# Shaping a nanobody against a 2Fe-2S iron-sulfur cluster-binding protein

The target, a 2Fe-2S iron-sulfur cluster-binding protein from Hyphomicrobiales: MSISSVSSRRRRSIDPDTKPFTLSLARSGAEIQVRAGQTMLAALQEGGIDIATSCCGGICGACKVGWIEGKPVHRDRILSPYERERYLMVCVAGSDAERLVLDL

The starting binder, a 113-residue nanobody: QVQLQESGGGLVQPGGSLRLSCAASGTSSSSRAAGWYRQAPGKERELVASINSSGRTNYAESVEGRFTISRDNVKNTLYLQMNSLKPEDTAMYYCRDYYSGSWGQGTQVTVSS

In silico complex, binder last:
């Protein structure tokens, strides 16, 4: 057996420890748990929230969502600093707080 | 254990004004992100206005220009000033604290034609 059991494909493309957090959806009132390692987009989709998507990589703007309160971690390459005060890209962004309130 | 208590609802004529209050009690009195919601009979609850911890506000399109959300952090009270009221604004109004997820019990606003 070769050393291919070295789990290089298990290594995540990012190596940050993504802690779980709660999305609080301001418009609907729903609360959605985002698991460690799960994207906000995936969690929203599991919760039945329909989010427009195109590239899912943080470069096209299709998954831009307003946020109201929290400590978002921005990982996109297209939002200006001004825009990040109001928006995040749910396909790539995370949260440094246990709760993040979205304008959904 | 944040507890929310709405007041200021009532019956008002179209074109009139009301000011809703939401007093918060519990373990925190810091600047909290919060919002006002309303629910008319047979309709889904909808966000009316929100204010975040830095003071940034957002409004539903149907109330923009007529309603103003504000906060008194010393009294730990959230306000909704409602001007130019319309029959369509008739609803039970609720406040919500986003940190705790708590809701108030609601205050009825009725705008009779």

The target site combines a stretch from Ser24 to Glu31, loop residues Ile68, Glu69 and Asp103, helical Arg86, and strand residues Arg99 and Val101. Initially, the binder's framework covers target Ala26 and Arg27, CDR1 and CDR2 meet the target loop bearing Glu69, and CDR3 reaches the strands.

Numbering is sequential along each chain and follows no antibody scheme. Every mutation is made in the binder, starting from the best design so far, called the reference. All structures and outcomes are predictions, with no measurements behind them.

## 1. Tyr98Phe

With Tyr98Phe, the binder is predicted to hold the target about as tightly as the reference does. In CDR3, Tyr98 rests against target Ala26 and Val101. Phenylalanine keeps both contacts and adds target Ile68, although a backbone hydrogen bond to target Arg99 drops out. The hydroxyl appears dispensable, but the mutation is not kept.

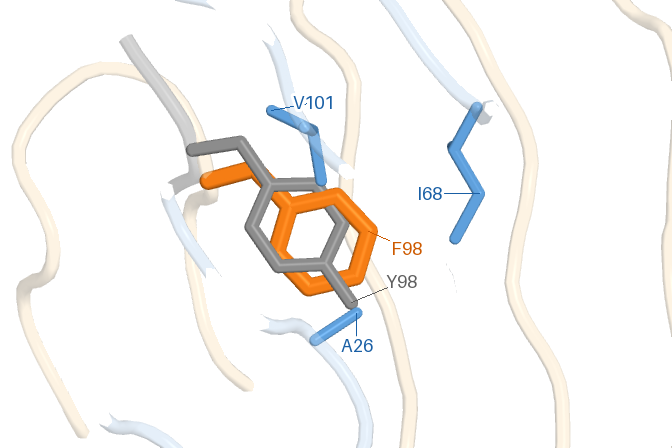
Tyr98Phe beside target Ala26, Ile68 and Val101, with the old side chain gray, the new one orange and target residues blue. In every panel, a dashed line is a polar contact in that particular model; only those that persist from model to model count as bonds in the text.

## 2. Ser53Trp

Relative to the reference, Ser53Trp is predicted to strongly disfavor complex formation. Ser53 in CDR2 hydrogen-bonds to target Glu69 through both backbone and side chain. With tryptophan, the binder has no reliable placement, so new contacts cannot be read. The indole may be too large for this spot, and serine stays.

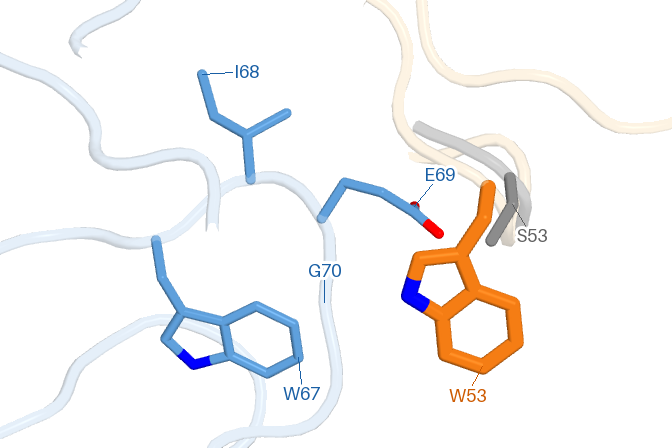
Ser53Trp laid onto the reference pose, near target Trp67, Ile68, Glu69 and Gly70.

## 3. Asn58Leu

The computed effect of Asn58Leu on binding is positive. Asn58 in CDR2 only grazes target Ile68, whereas leucine lies against target Arg27, plausibly using the hydrocarbon part of that side chain. Elsewhere, binder Arg96 gains hydrogen bonds to target Ser24 and the backbone of target Gly29, so some of the benefit may be indirect. This design becomes the reference.

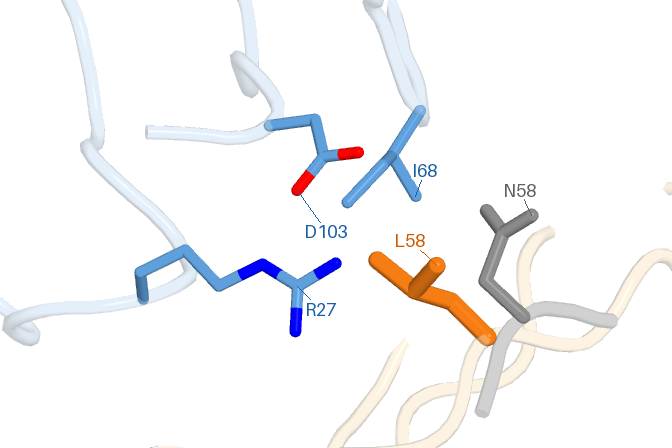
Asn58Leu with target Arg27, Ile68 and Asp103.

## 4. Ser50Val/Tyr98Phe/Tyr99Lys

As for Ser50Val/Tyr98Phe/Tyr99Lys, the binder ends up with better predicted binding. Val50 in CDR2 brushes target Ile68, as serine did. Phe98 retains contact with target Val101 and picks up target Ala26. Binder positions 98 and 99 keep their backbone hydrogen bonds to target Arg99, while binder Arg96 loses its bond to target Ser24.

A more nonpolar face may suit these hydrophobic target residues, but no single mutation can take the credit. All three are carried forward.

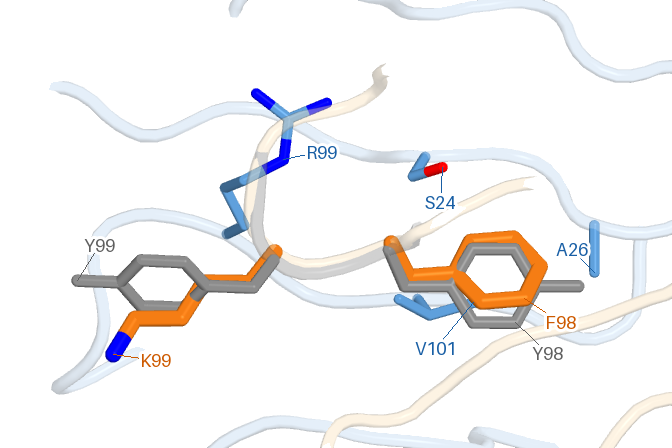
Tyr98Phe and Tyr99Lys with target Ser24, Ala26, Arg99 and Val101.

## 5. Val50Thr/Ser53Thr/Arg96Phe

With Val50Thr/Ser53Thr/Arg96Phe, the binder is expected to hold the target far more loosely. Thr50 remains at the edge of target Ile68, and Thr53 keeps the hydrogen bonds to target Glu69 while adding packing. In CDR3, however, Arg96 gives up a salt bridge to target Glu31, and phenylalanine finds no lasting partner. That loss is the likeliest cause, though it is not isolated. The reference stands.

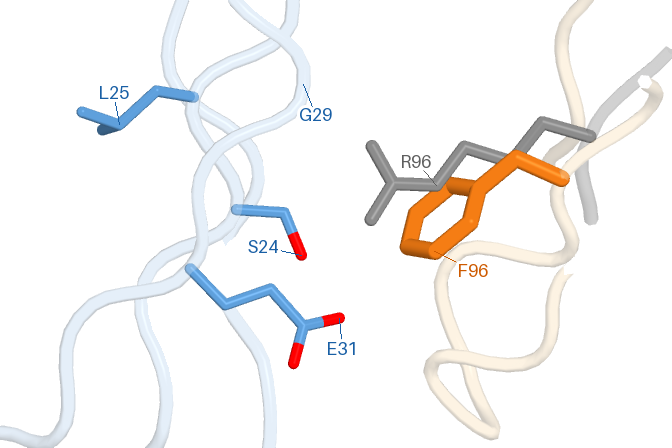
Arg96Phe with target Ser24, Leu25, Gly29 and Glu31.

## 6. Arg56Phe/Lys99Gly

Compared with the reference, Arg56Phe/Lys99Gly seems to favor complex formation in the model. Arg56 in CDR2 hydrogen-bonds to the backbone of target Trp67, but also puts a positive charge against target Arg86. Phenylalanine sacrifices the bond and keeps the packing on that arginine, plausibly replacing repulsion with the attraction between a ring and a cation.

Binder Gly99 preserves the backbone bond to target Arg99, which needs no side chain. Both mutations enter the reference, their separate contributions unknown.

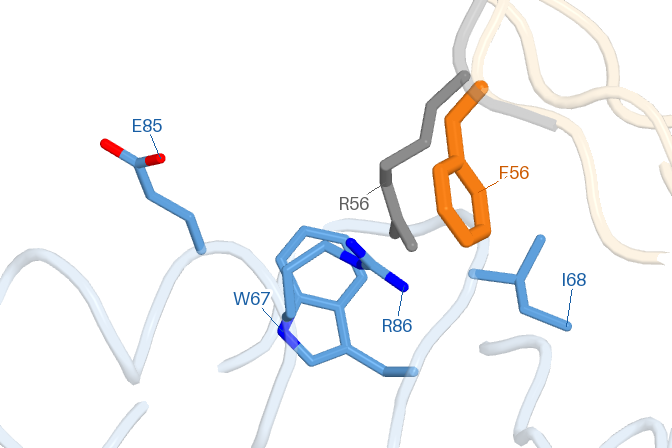
Arg56Phe with target Trp67, Ile68, Glu85 and Arg86.

## 7. Ser53Thr/Gly101Phe

The predicted effect of Ser53Thr/Gly101Phe on binding is negative. Thr53 again maintains the bonds to target Glu69. In CDR3, Gly101 hardly reaches the target, while phenylalanine presses against target Thr22, Glu31 and Arg99. Meanwhile, binder Gly99 loses its backbone bond to target Arg99. The ring may nudge the neighboring backbone out of place, a cost that extra packing need not repay. Neither mutation is kept.

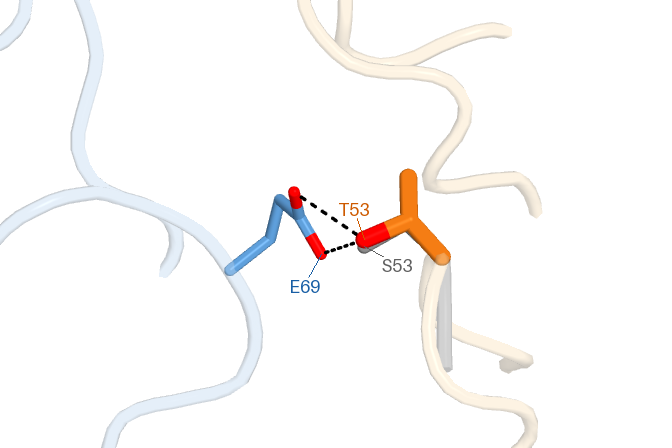
Ser53Thr with target Glu69.

## 8. Gly101Ala

As for Gly101Ala, modelled binding ends up about as good as before. Like glycine, alanine only skims target Glu31 and Arg99, and elsewhere binder Leu58 gains contact with target Ile68. There seems to be room for a methyl group but little reward for it, so glycine stays.

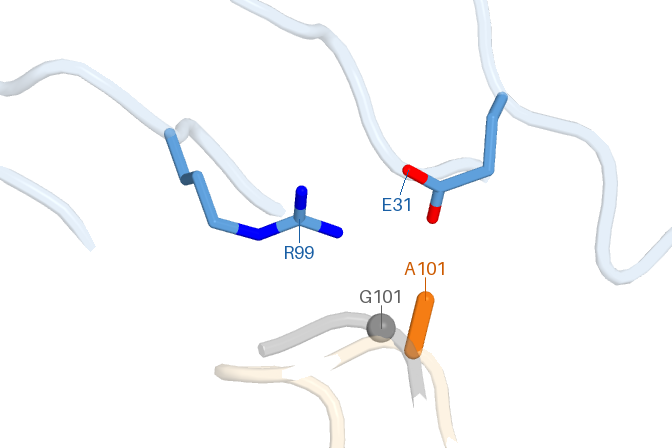
Gly101Ala with target Glu31 and Arg99.

## 9. Leu58Arg/Arg96Asn

With Leu58Arg/Arg96Asn, predicted binding is much looser. In the current reference, Leu58 only lightly contacts target Arg27 and Asp103, and arginine forms a salt bridge with the latter. Asn96, however, loses the links to target Glu31 and Gly29. The binder shifts, and its Phe98 and Gly99 both lose their backbone bonds to target Arg99. The new ion pair apparently cannot make up for a dislodged CDR3, and the variant is dropped.

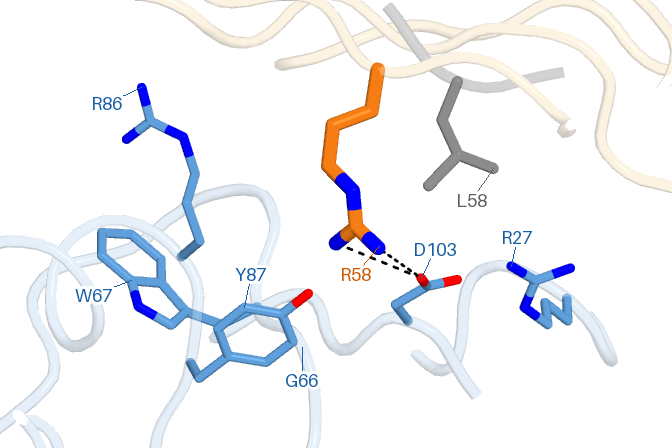
Leu58Arg with surrounding target residues, including Arg27, Arg86 and Asp103.

## 10. Asn52Asp/Leu58Phe

Relative to the reference, Asn52Asp/Leu58Phe is computed to disfavor complex formation sharply. Asn52 in CDR2 lies against target Ile68 and hydrogen-bonds to its backbone, while Leu58 is peripheral. The variant cannot be placed with confidence, so any explanation is tentative. Aspartate lacks the amide's hydrogen-bond donor and brings negative charge near target Glu69, but the larger ring at binder position 58 could also contribute. Both are discarded.

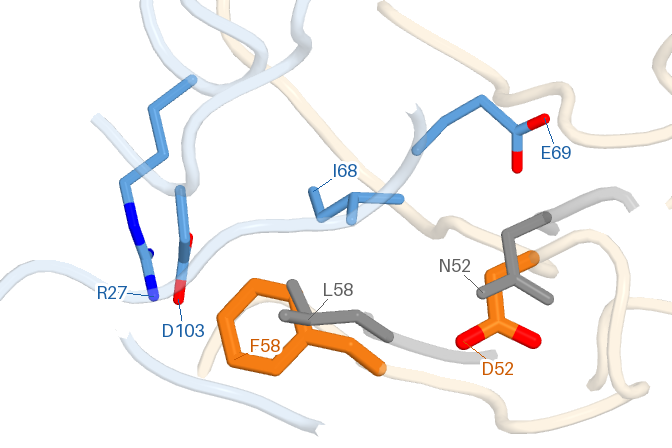
Asn52Asp and Leu58Phe with target Arg27, Ile68, Glu69 and Asp103.

## 11. Ser53His

The expected effect of Ser53His on binding is neutral. Histidine reproduces serine's backbone and side-chain hydrogen bonds to target Glu69 and also leans against it. Set beside step 2, this suggests that the position accepts moderate bulk as long as those bonds survive. The reference keeps serine.

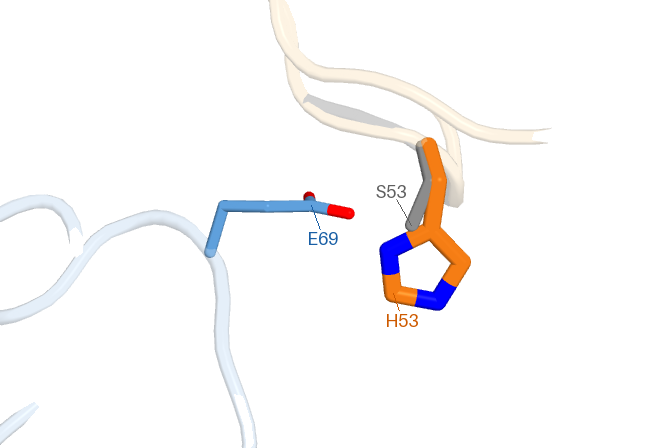
Ser53His with target Glu69.

## 12. Arg32Phe/Leu58Trp/Gly99Leu

As for Arg32Phe/Leu58Trp/Gly99Leu, the binder ends up with far worse predicted binding. Arg32 in CDR1 grazes target Glu69, and Leu58 grazes target Arg27 and Asp103, but neither aromatic replacement makes a stable contact. Leu99 keeps the backbone bond to target Arg99. These small contact changes do not explain so large a decline. None of the mutations is retained.

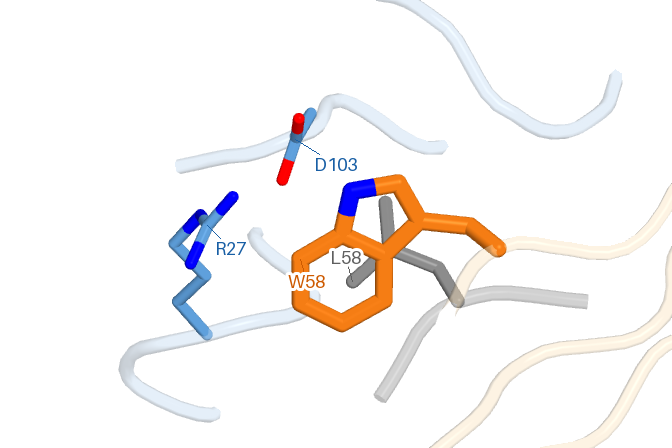
Leu58Trp with target Arg27 and Asp103.

## 13. Ser54Ala

With Ser54Ala, the design is predicted to bind much like the reference. Neither side chain at this CDR2 position engages the target consistently, which probably explains why removing the hydroxyl matters so little. Serine remains.

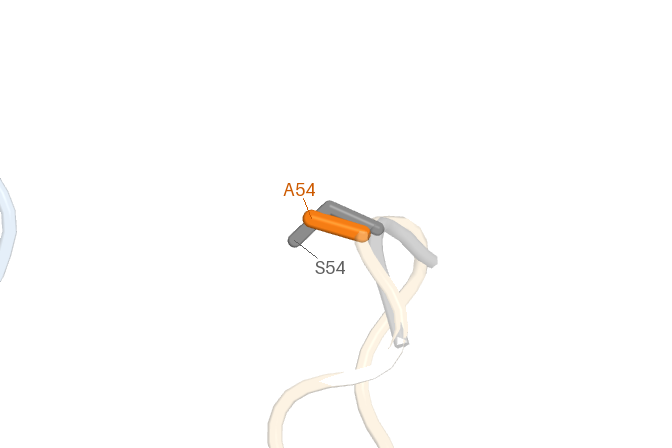
Ser54Ala, with no target residue close enough to be drawn.

## 14. Arg32Tyr/Asn52Trp/Arg96Leu

Against the reference, Arg32Tyr/Asn52Trp/Arg96Leu seems to greatly disfavor the modelled complex. Tyr32 makes fuller contact with target Glu69. Trp52 covers target Trp67 and Ile68, bonding to the backbone of the former instead of the latter. Leu96 loses the hold on target Glu31 and Gly29.

The pose shifts, drawing binder Ala33 and Phe98 onto target Ile68. Framework Tyr37 and Leu47 stop packing against target Ala26, and binder Ser53 loses its backbone bond to target Glu69. Gains on one side of the site appear to cost contacts on the other, and the reference is unchanged.

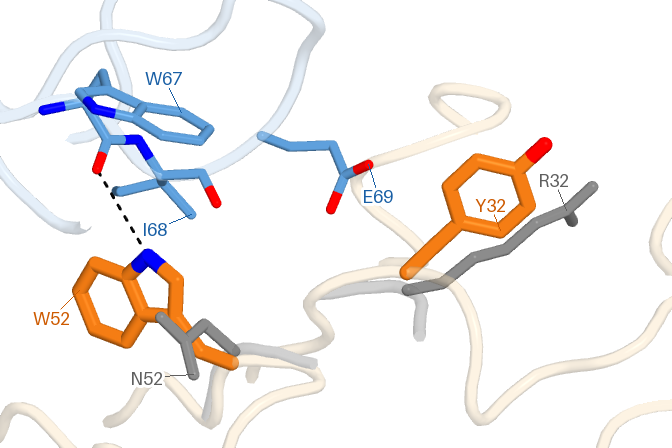
Asn52Trp and Arg32Tyr with target Trp67, Ile68 and Glu69, the old binder laid onto the new pose.

## 15. Ala33Ile/Phe56Arg/Leu58Arg

The computed effect of Ala33Ile/Phe56Arg/Leu58Arg on binding is strongly negative. In CDR1, Ile33 extends alanine's contact with target Glu69 to target Ile68 and Val101. Arg58 meets target Ile68 and again pairs with target Asp103. However, Arg56 restores the like charge beside target Arg86, and binder Arg96 loses its bond to target Gly29. Repulsion or crowding may outweigh the added contacts. The set is rejected.

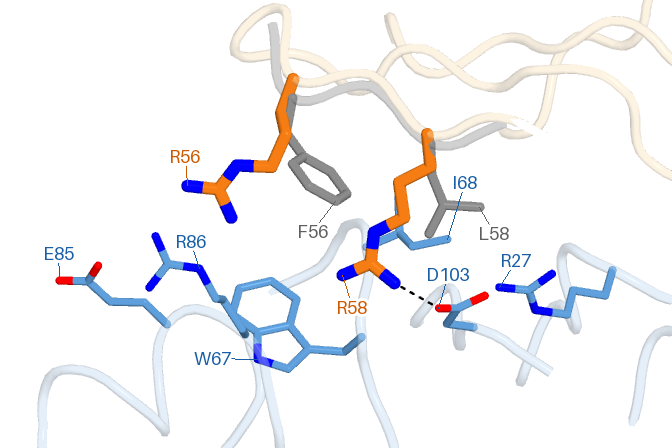
Leu58Arg and Phe56Arg with target residues including Ile68, Arg86 and Asp103.

## 16. Arg32Asn

As for Arg32Asn, the binder is expected to bind about as well as before. Both residues merely brush target Glu69, suggesting that the positive charge here contributes little. The mutation is not adopted.

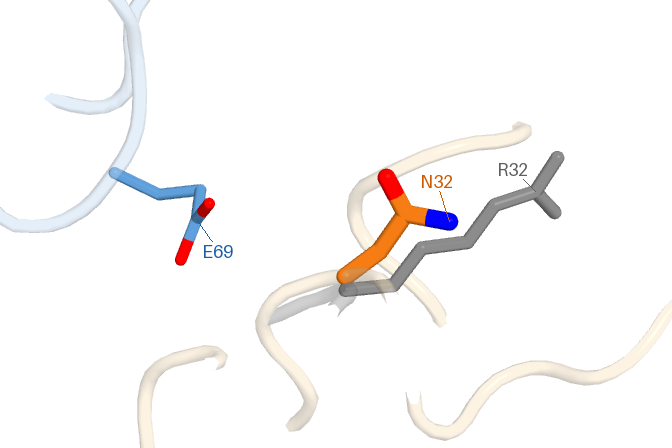
Arg32Asn with target Glu69.

## The resulting design and what the target favors

The best design is the reference from step 6, carrying Ser50Val/Arg56Phe/Asn58Leu/Tyr98Phe/Tyr99Gly. It is predicted to bind far better than the start, with moderate confidence in its interface.

Its sequence: QVQLQESGGGLVQPGGSLRLSCAASGTSSSSRAAGWYRQAPGKERELVAVINSSGFTLYAESVEGRFTISRDNVKNTLYLQMNSLKPEDTAMYYCRDFGSGSWGQGTQVTVSS

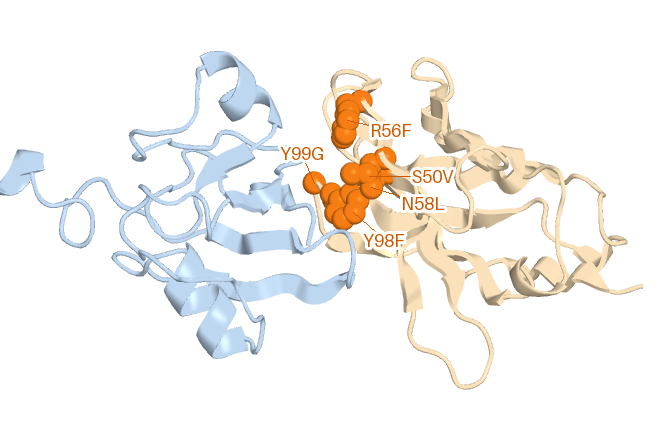
The whole final complex, with the target pale blue, the binder pale orange and side chains that differ from the start as orange spheres.

In CDR3, the predictions favor Arg96, long and positive, reaching target Glu31 and Gly29. Every variant lacking it fares far worse, although each also carries other mutations. An aromatic ring at binder position 98 covers target Ala26 and Val101, position 99 contributes through its backbone, and position 101 seems best kept small.

In CDR2, they favor the Asn52 amide against target Ile68, a small or medium hydrogen-bonding side chain at 53 for target Glu69, and an uncharged ring at 56 beside target Arg86. Leucine is the best-supported choice at 58, despite its light final contact. Binder Val50 on target Ile68, binder Ala33 on target Glu69, and framework Tyr37 and Leu47 around target Ala26 complete the interface.

The predictions argue against tryptophan at binder position 53. Less directly, through combined mutations, they argue against replacing Asn52 or Arg96, placing positive charge at 56, and putting arginine or an aromatic ring at 58. Overall, they favor preserving the existing hydrogen bonds and salt bridge over adding contacts at their expense.